# Reshaping a nanobody against a plasmid stabilization protein

The starting design was a 125-residue nanobody modeled against a plasmid stabilization protein from Verrucomicrobiae. All structures and binding effects here were computed, and none was measured.

Target: MTYEFHPAAEQEYADAAHWYEDQVEGLGGRFAAAIGQAVMSILKEPGRFQHLGDGLRVFRLNRWPYKLYYGYDQGGSHIRIVCVMHQKRQPEYWMERLRR

Starting nanobody: QVQLQESGGGLVQAGGSLRLSCAASGRTSILQGMGWFRQAPGKEREFVATIDLDEGKAYYTDSVKGRFTISRDNAKNTVYLQMNSLKPDDTAVYYCAAQLGPILGFSEAKYQKYWGQGTQVTVSS

A model of the two together, with the target as the first chain:
Amino acid sequence: MTYEFHPAAEQEYADAAHWYEDQVEGLGGRFAAAIGQAVMSILKEPGRFQHLGDGLRVFRLNRWPYKLYYGYDQGGSHIRIVCVMHQKRQPEYWMERLRR
Amino acid sequence: QVQLQESGGGLVQAGGSLRLSCAASGRTSILQGMGWFRQAPGKEREFVATIDLDEGKAYYTDSVKGRFTISRDNAKNTVYLQMNSLKPDDTAVYYCAAQLGPILGFSEAKYQKYWGQGTQVTVSS
């Protein structure tokens, strides 16, 4: 099982971690650890989390105000993280990533 | 986001040892894994070793198990590859790679985004 971040999702992850680190020393590292645990959970059971249609799924981080949206084709061996999204945002702004 | 610089390559006789270093700079707080690939002339880049930067667990390709050791120094954002009992077949350009998420699947070179420039290791018979 392999995975990758969409370039825009990677930027969202990096920017969020940097922002948290600027607020409190060490907080960015804790956010990164939470993202890592979420990705591991997805890789272990990629079909377990809420399905939104067309292979798109969402993982909600516990104790952080973020969601991971990811693509997973049933029976596939690769996960694509398409968005690292703050829970108060709406998904329309990243839907074009699904076509690229 | 991240730049990688390898060092420590060179010419060594079979049976000898070398220690490679890879220093990471930039947004290093988000790195979760680092490791090494190598590419011999006329061959594809192949996985050598990786280490989880948080827990320190290491994984190796079979041909280097027992001879190579990967380790980390998180304070310096640096990983090391200690290469012992070197063989002529270990001759290659060694590349450092880094990953923002867990090291599961690290061995697939095509999914690695962050690479160093490479350092030559030549093992003479």

Numbering runs sequentially along each chain, without an antibody scheme.

The nanobody's CDR1 lay along the target helix bearing Tyr13, Ala14, Asp15 and His18. Its CDR3 reached from Glu10 on that helix, across the strand holding Thr2 and Tyr3, to a second helix bearing Val39, Met40 and Leu43. Framework Gln1 hydrogen-bonded to target Gln11. Each round swapped nanobody residues in the best design so far and was judged against it.

## Round 1: R27M, P102A and Y114P

In CDR1, Arg27 packed on target Ala14 and His18 and formed a salt bridge with Asp15. In CDR3, Pro102 rested on target Tyr3, Gly36, Val39 and Met40, its backbone hydrogen-bonding to Tyr3, while Tyr114 packed against and hydrogen-bonded to Glu10.

The triple swap was a far poorer predicted binder and could not be placed reliably. Losing a charge, a packing ring or a hydroxyl could each have contributed.

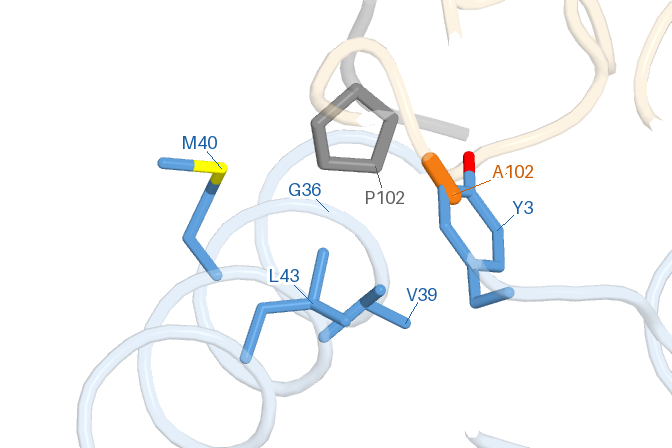
P102A, overlaid on the earlier pose near target Tyr3, Val39 and Met40, with the old side chain gray, the new one orange and target residues blue. Here and below, any dashes link polar atoms that lie close in one sampled model; the text follows the consensus of the predictions, so the two can differ.

## Round 2: P102H

Pro102, set between the target's strand and second helix, alone became histidine.

Predicted affinity was much lower, and no dependable pose emerged. A larger, polar ring probably suited this nonpolar patch poorly, and it lacked proline's restraint on the backbone.

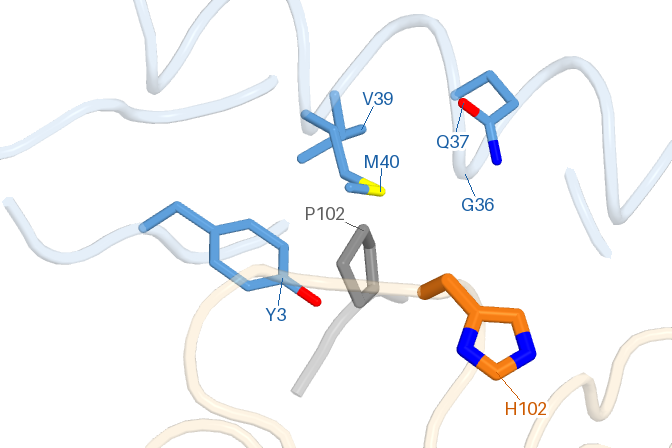
P102H beside target Tyr3, Gly36, Val39 and Met40.

## Round 3: Y111F

CDR3's Tyr111 packed on target Thr2 and His78. Phenylalanine kept its ring but removed the hydroxyl.

The swap was expected to hurt, and the pose became uncertain. The site may have preferred some polarity, although the hydroxyl had shown no hydrogen bond.

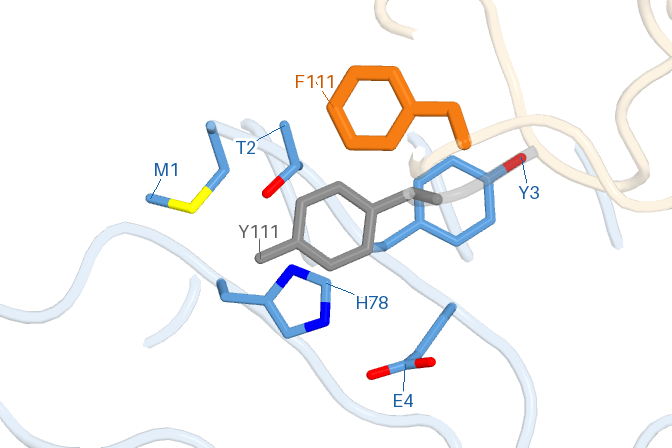
Y111F, overlaid on the earlier pose near target Thr2, Tyr3 and His78.

## Round 4: Y111D

The same tyrosine, against target Thr2 and His78, became a short, acidic aspartate.

Predicted affinity was about unchanged, so the starting design stayed. Asp111 only grazed target Tyr3 and Glu10, and the nanobody shifted. Its Arg27 traded target Asp15 for Asp22, Ile30 gained packing on Ala17, and Leu104 gained Tyr3. Hydrogen bonds from the Ile30 backbone to target Tyr13 and from Gln99 to Tyr3 disappeared. Gains and losses apparently balanced.

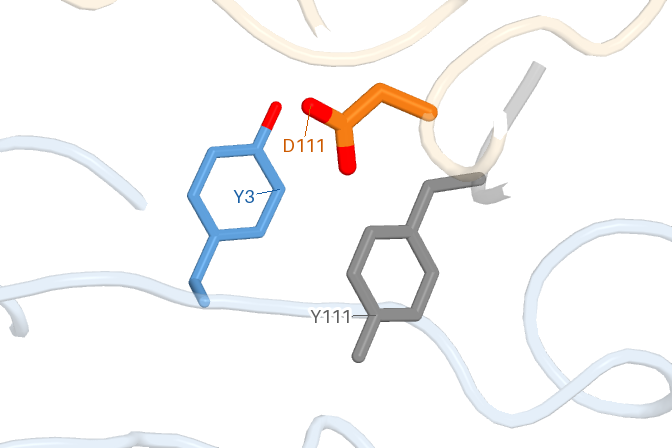
Y111D near target Tyr3, with the old binder overlaid on the new pose.

## Round 5: K113Y

Lys113 in CDR3 packed on target Glu10 and formed a salt bridge with it.

The tyrosine variant was predicted to bind worse and had no trustworthy pose. A neutral ring likely could not replace the charge pairing.

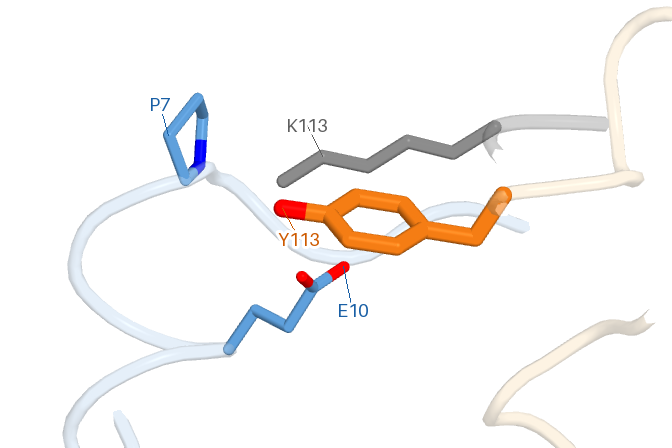
K113Y, overlaid on the earlier pose near target Pro7 and Glu10.

## Round 6: Y111N

Tyr111, still on target Thr2 and His78, became asparagine, aspartate's neutral counterpart.

This was a better predicted binder, and Y111N was carried forward. Asn111 brushed target Tyr3, Glu4 and Glu10. The pose shifted much as with aspartate: Arg27 moved to target Asp22, the same hydrogen bonds were lost, and Ile30 gained Ala17 and, this time, His18. Such light contact hardly explained the gain, but an amide may have offered polarity without putting negative charge near the glutamates.

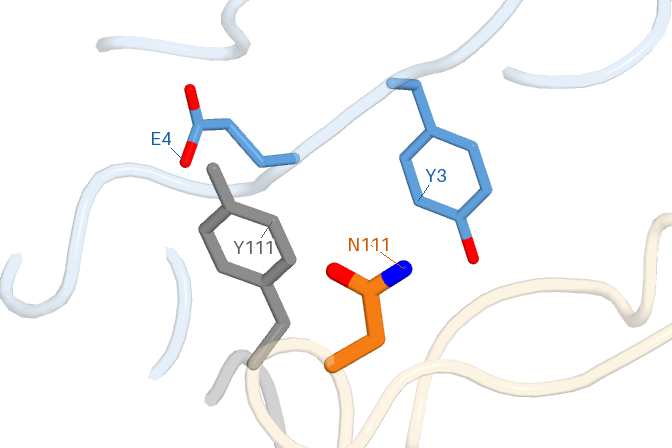
Y111N near target Tyr3 and Glu4, with the old binder overlaid on the new pose.

## Round 7: P102V

Pro102 now packed on target Tyr3, Val39 and Met40, retaining its backbone bond to Tyr3. Valine offered similar size and nonpolar character.

It was predicted to bind far worse, with no settled pose. Hydrophobicity alone seemed insufficient, pointing to proline's shape or rigidity.

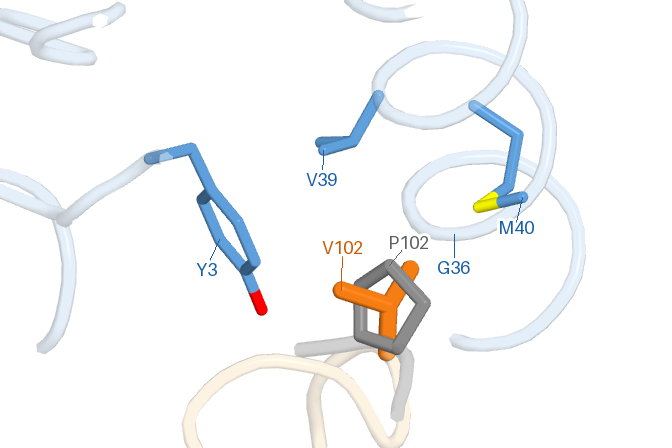
P102V beside target Tyr3, Val39 and Met40.

## Round 8: G33A

Gly33 in CDR1 had no consistent contact with the target.

Adding a methyl group was expected to hurt greatly, and the complex could not be modeled with confidence. Contacts did not explain this. Glycine may have allowed a backbone bend or tight internal packing that alanine disturbed.

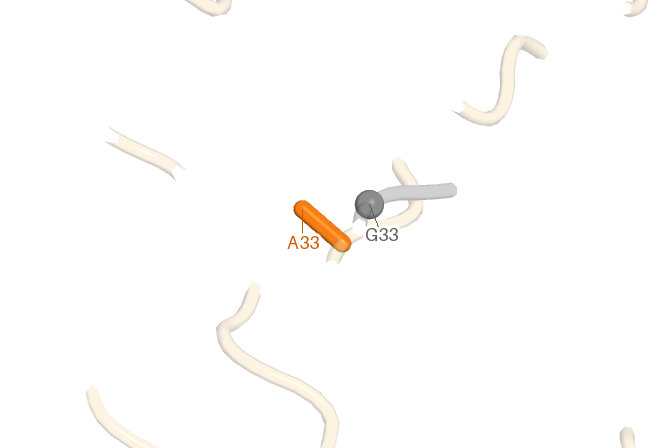
G33A, with no target residue close enough to draw.

## Round 9: S29K, Q32T and L100Y

In CDR1, Ser29 skimmed target Glu21 and Gly29, while Gln32 hydrogen-bonded to Tyr13 and the Ala32 backbone. CDR3's Leu100 packed on target Glu10 and Tyr13, its backbone bonding to the latter.

Predicted affinity was far lower, and the pose was unresolved. Threonine may have been too short or tyrosine too bulky, but no swap was isolated.

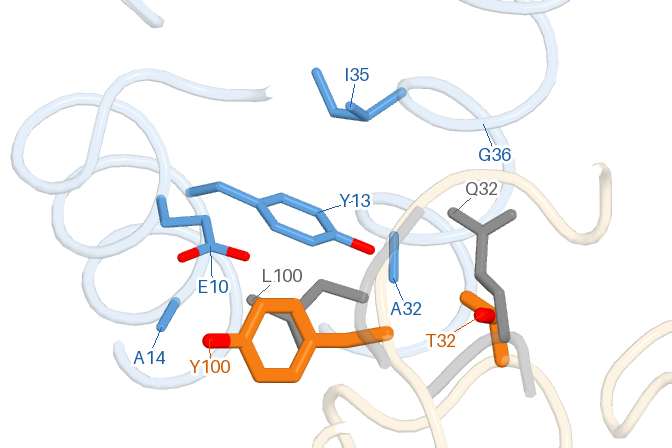
L100Y and Q32T near target Glu10, Tyr13 and Ala32.

## Round 10: P102A

Alanine alone replaced Pro102 against target Tyr3, Val39 and Met40.

The result was a much poorer predicted binder without a credible pose. Alanine probably filled less space and loosened the loop. This swap might thus have sufficed to cause round 1's outcome, leaving its companions' effects unknown.

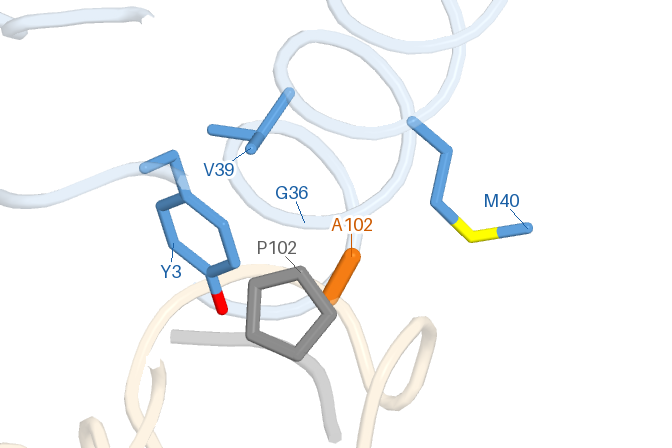
P102A beside target Tyr3, Val39 and Met40.

## Round 11: P102D

Aspartate took Pro102's place on the same patch.

The variant was predicted to bind far worse, and its placement was unclear. Burying a charge against target Val39 and Met40 likely added to the cost of losing the ring.

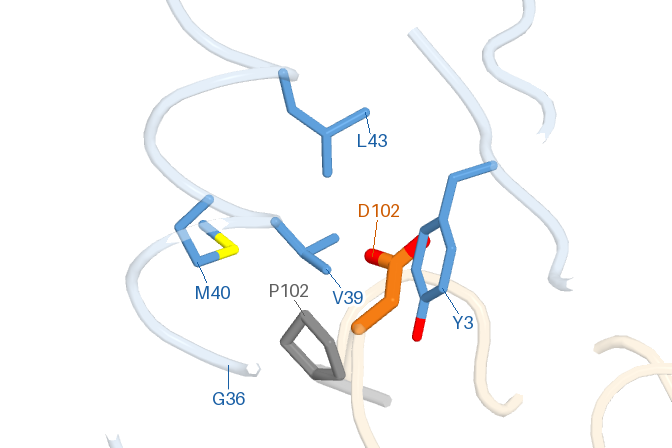
P102D, overlaid on the earlier pose near target Tyr3, Val39 and Met40.

## Round 12: S29L

Ser29, only just reaching target Glu21 and Gly29, became leucine.

Predicted affinity was much higher, and S29L joined Y111N in the best design so far. Leu29 packed on target Ala17, His18, Glu21 and Gly28, apparently covering surface that serine had left unused.

The pose moved again. The nanobody's Gln1 packed on target Glu10 and hydrogen-bonded to Gln11, and Arg27 gave up Asp22 while bonding to the Ala14 backbone. Ile30 left target Ala17 and His18.

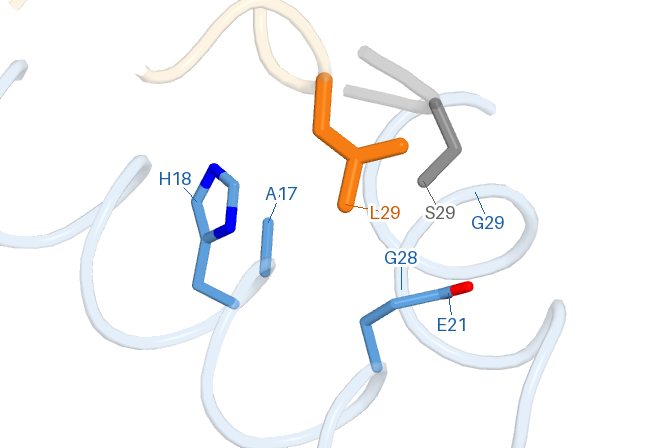
S29L beside target Ala17, His18, Glu21 and Gly28.

## Round 13: Q32I, G101L and N111S

Gln32 hydrogen-bonded to target Tyr13 and the Ala32 backbone, and the backbone of CDR3's Gly101 bonded to Tyr3. Asn111 by now packed on target Thr2 and Tyr3 and bonded to the Tyr3 backbone.

Together, the swaps were expected to hurt badly, and no reliable pose was found. Isoleucine could not make glutamine's bonds, leucine may have crowded the loop, and serine may have fallen short. Their shares could not be separated.

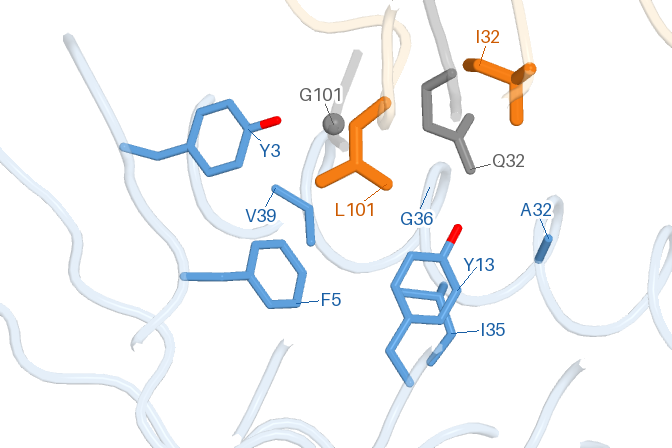
G101L and Q32I near target Tyr3, Tyr13 and Ala32.

## Round 14: L104Y

CDR3's Leu104 packed on target Met40 and Leu43.

With tyrosine there, the design was a far poorer predicted binder. Tyr104 kept target Leu43 but exchanged Met40 for Met1. Although Pro102 gained target Gly36, Asn111 lost its packing and hydrogen bond with Tyr3, and Gln1 lost Glu10. In this setting, the ring may have nudged CDR3 off the strand.

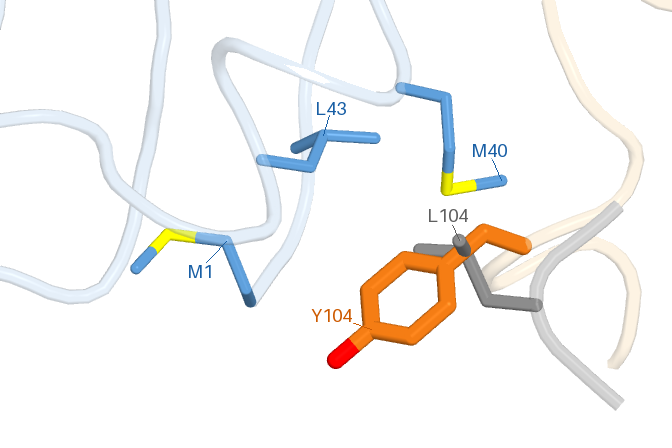
L104Y near target Met1, Met40 and Leu43.

## Round 15: L104Y, E108L and K113R

All three positions lay in CDR3. Leu104 rested on target Met40 and Leu43, Glu108 packed on Thr2, and Lys113 paired with Glu10.

This combination was predicted to bind better, and all three swaps were kept. Tyr104 now packed on target Met40, Leu43 and Lys44. Leu108 made no lasting contact, and Arg113 preserved the packing and salt bridge with target Glu10.

Since L104Y alone had been expected to hurt, one or both companions evidently changed the outcome, perhaps by helping the loop seat the ring.

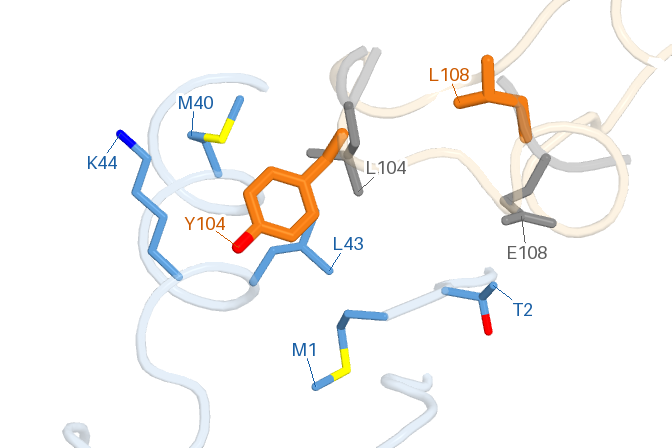
L104Y and E108L near target Thr2, Met40, Leu43 and Lys44.

## Round 16: P102A, S107D and N111L

Pro102 packed on target Val39 and Met40, its backbone bonding to Tyr3. Nearby Ser107 had no regular contact, while Asn111 lay on target Thr2 and Tyr3 and bonded to the Tyr3 backbone.

Predicted affinity was much lower, with the pose in doubt. Losing proline may have been enough, though leucine also lacked asparagine's hydrogen-bonding amide.

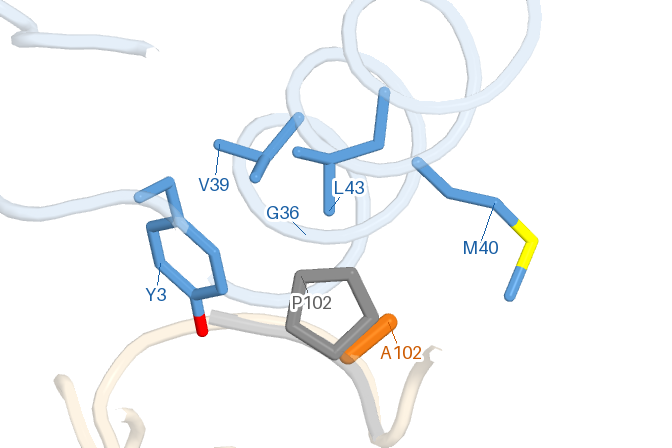
P102A near target Tyr3, Val39 and Met40.

## Round 17: P102A

Alanine alone replaced Pro102, still against target Val39 and Met40, in the revised CDR3.

It was predicted to bind far worse and gave no convincing pose. The neighboring changes had seemingly not relieved the need for proline.

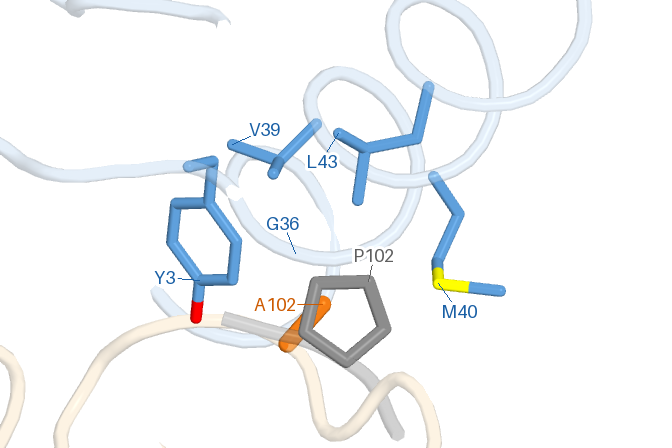
P102A beside target Tyr3, Gly36, Val39 and Met40.

## The final design

The overall best came from round 15 and carried S29L, L104Y, E108L, Y111N and K113R. It was a far better predicted binder than the start, with a confidently modeled interface.

Final nanobody: QVQLQESGGGLVQAGGSLRLSCAASGRTLILQGMGWFRQAPGKEREFVATIDLDEGKAYYTDSVKGRFTISRDNAKNTVYLQMNSLKPDDTAVYYCAAQLGPIYGFSLAKNQRYWGQGTQVTVSS

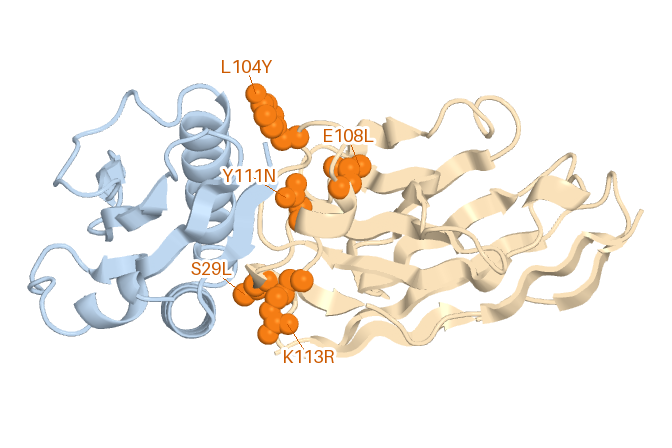
The final complex, with the target pale blue, the nanobody pale orange and the changed side chains as orange spheres.

## What the predictions favored

In CDR3, the predictions favored proline at 102, packing on target Val39 and Met40 while its backbone and Gly101's bonded to Tyr3. They preferred a small, neutral amide at 111 beside the target's strand, and lysine or arginine at 113 facing Glu10. Tyrosine at 104 was favored only alongside Leu108 and Arg113.

In CDR1, they favored leucine at 29 against target Glu21 and Gly28, and glycine at 33 despite its lack of contact.

The final model also retained Arg27's salt bridge to target Asp15, Ile30 and Gln32 against Tyr13, Gln99's bond to Tyr3, and Leu100 and Tyr114 against Glu10. None of these nanobody positions was tested alone.

The predictions argued against replacing Pro102, enlarging Gly33, putting phenylalanine at 111, trading the charge at 113 for tyrosine, or introducing Tyr104 by itself.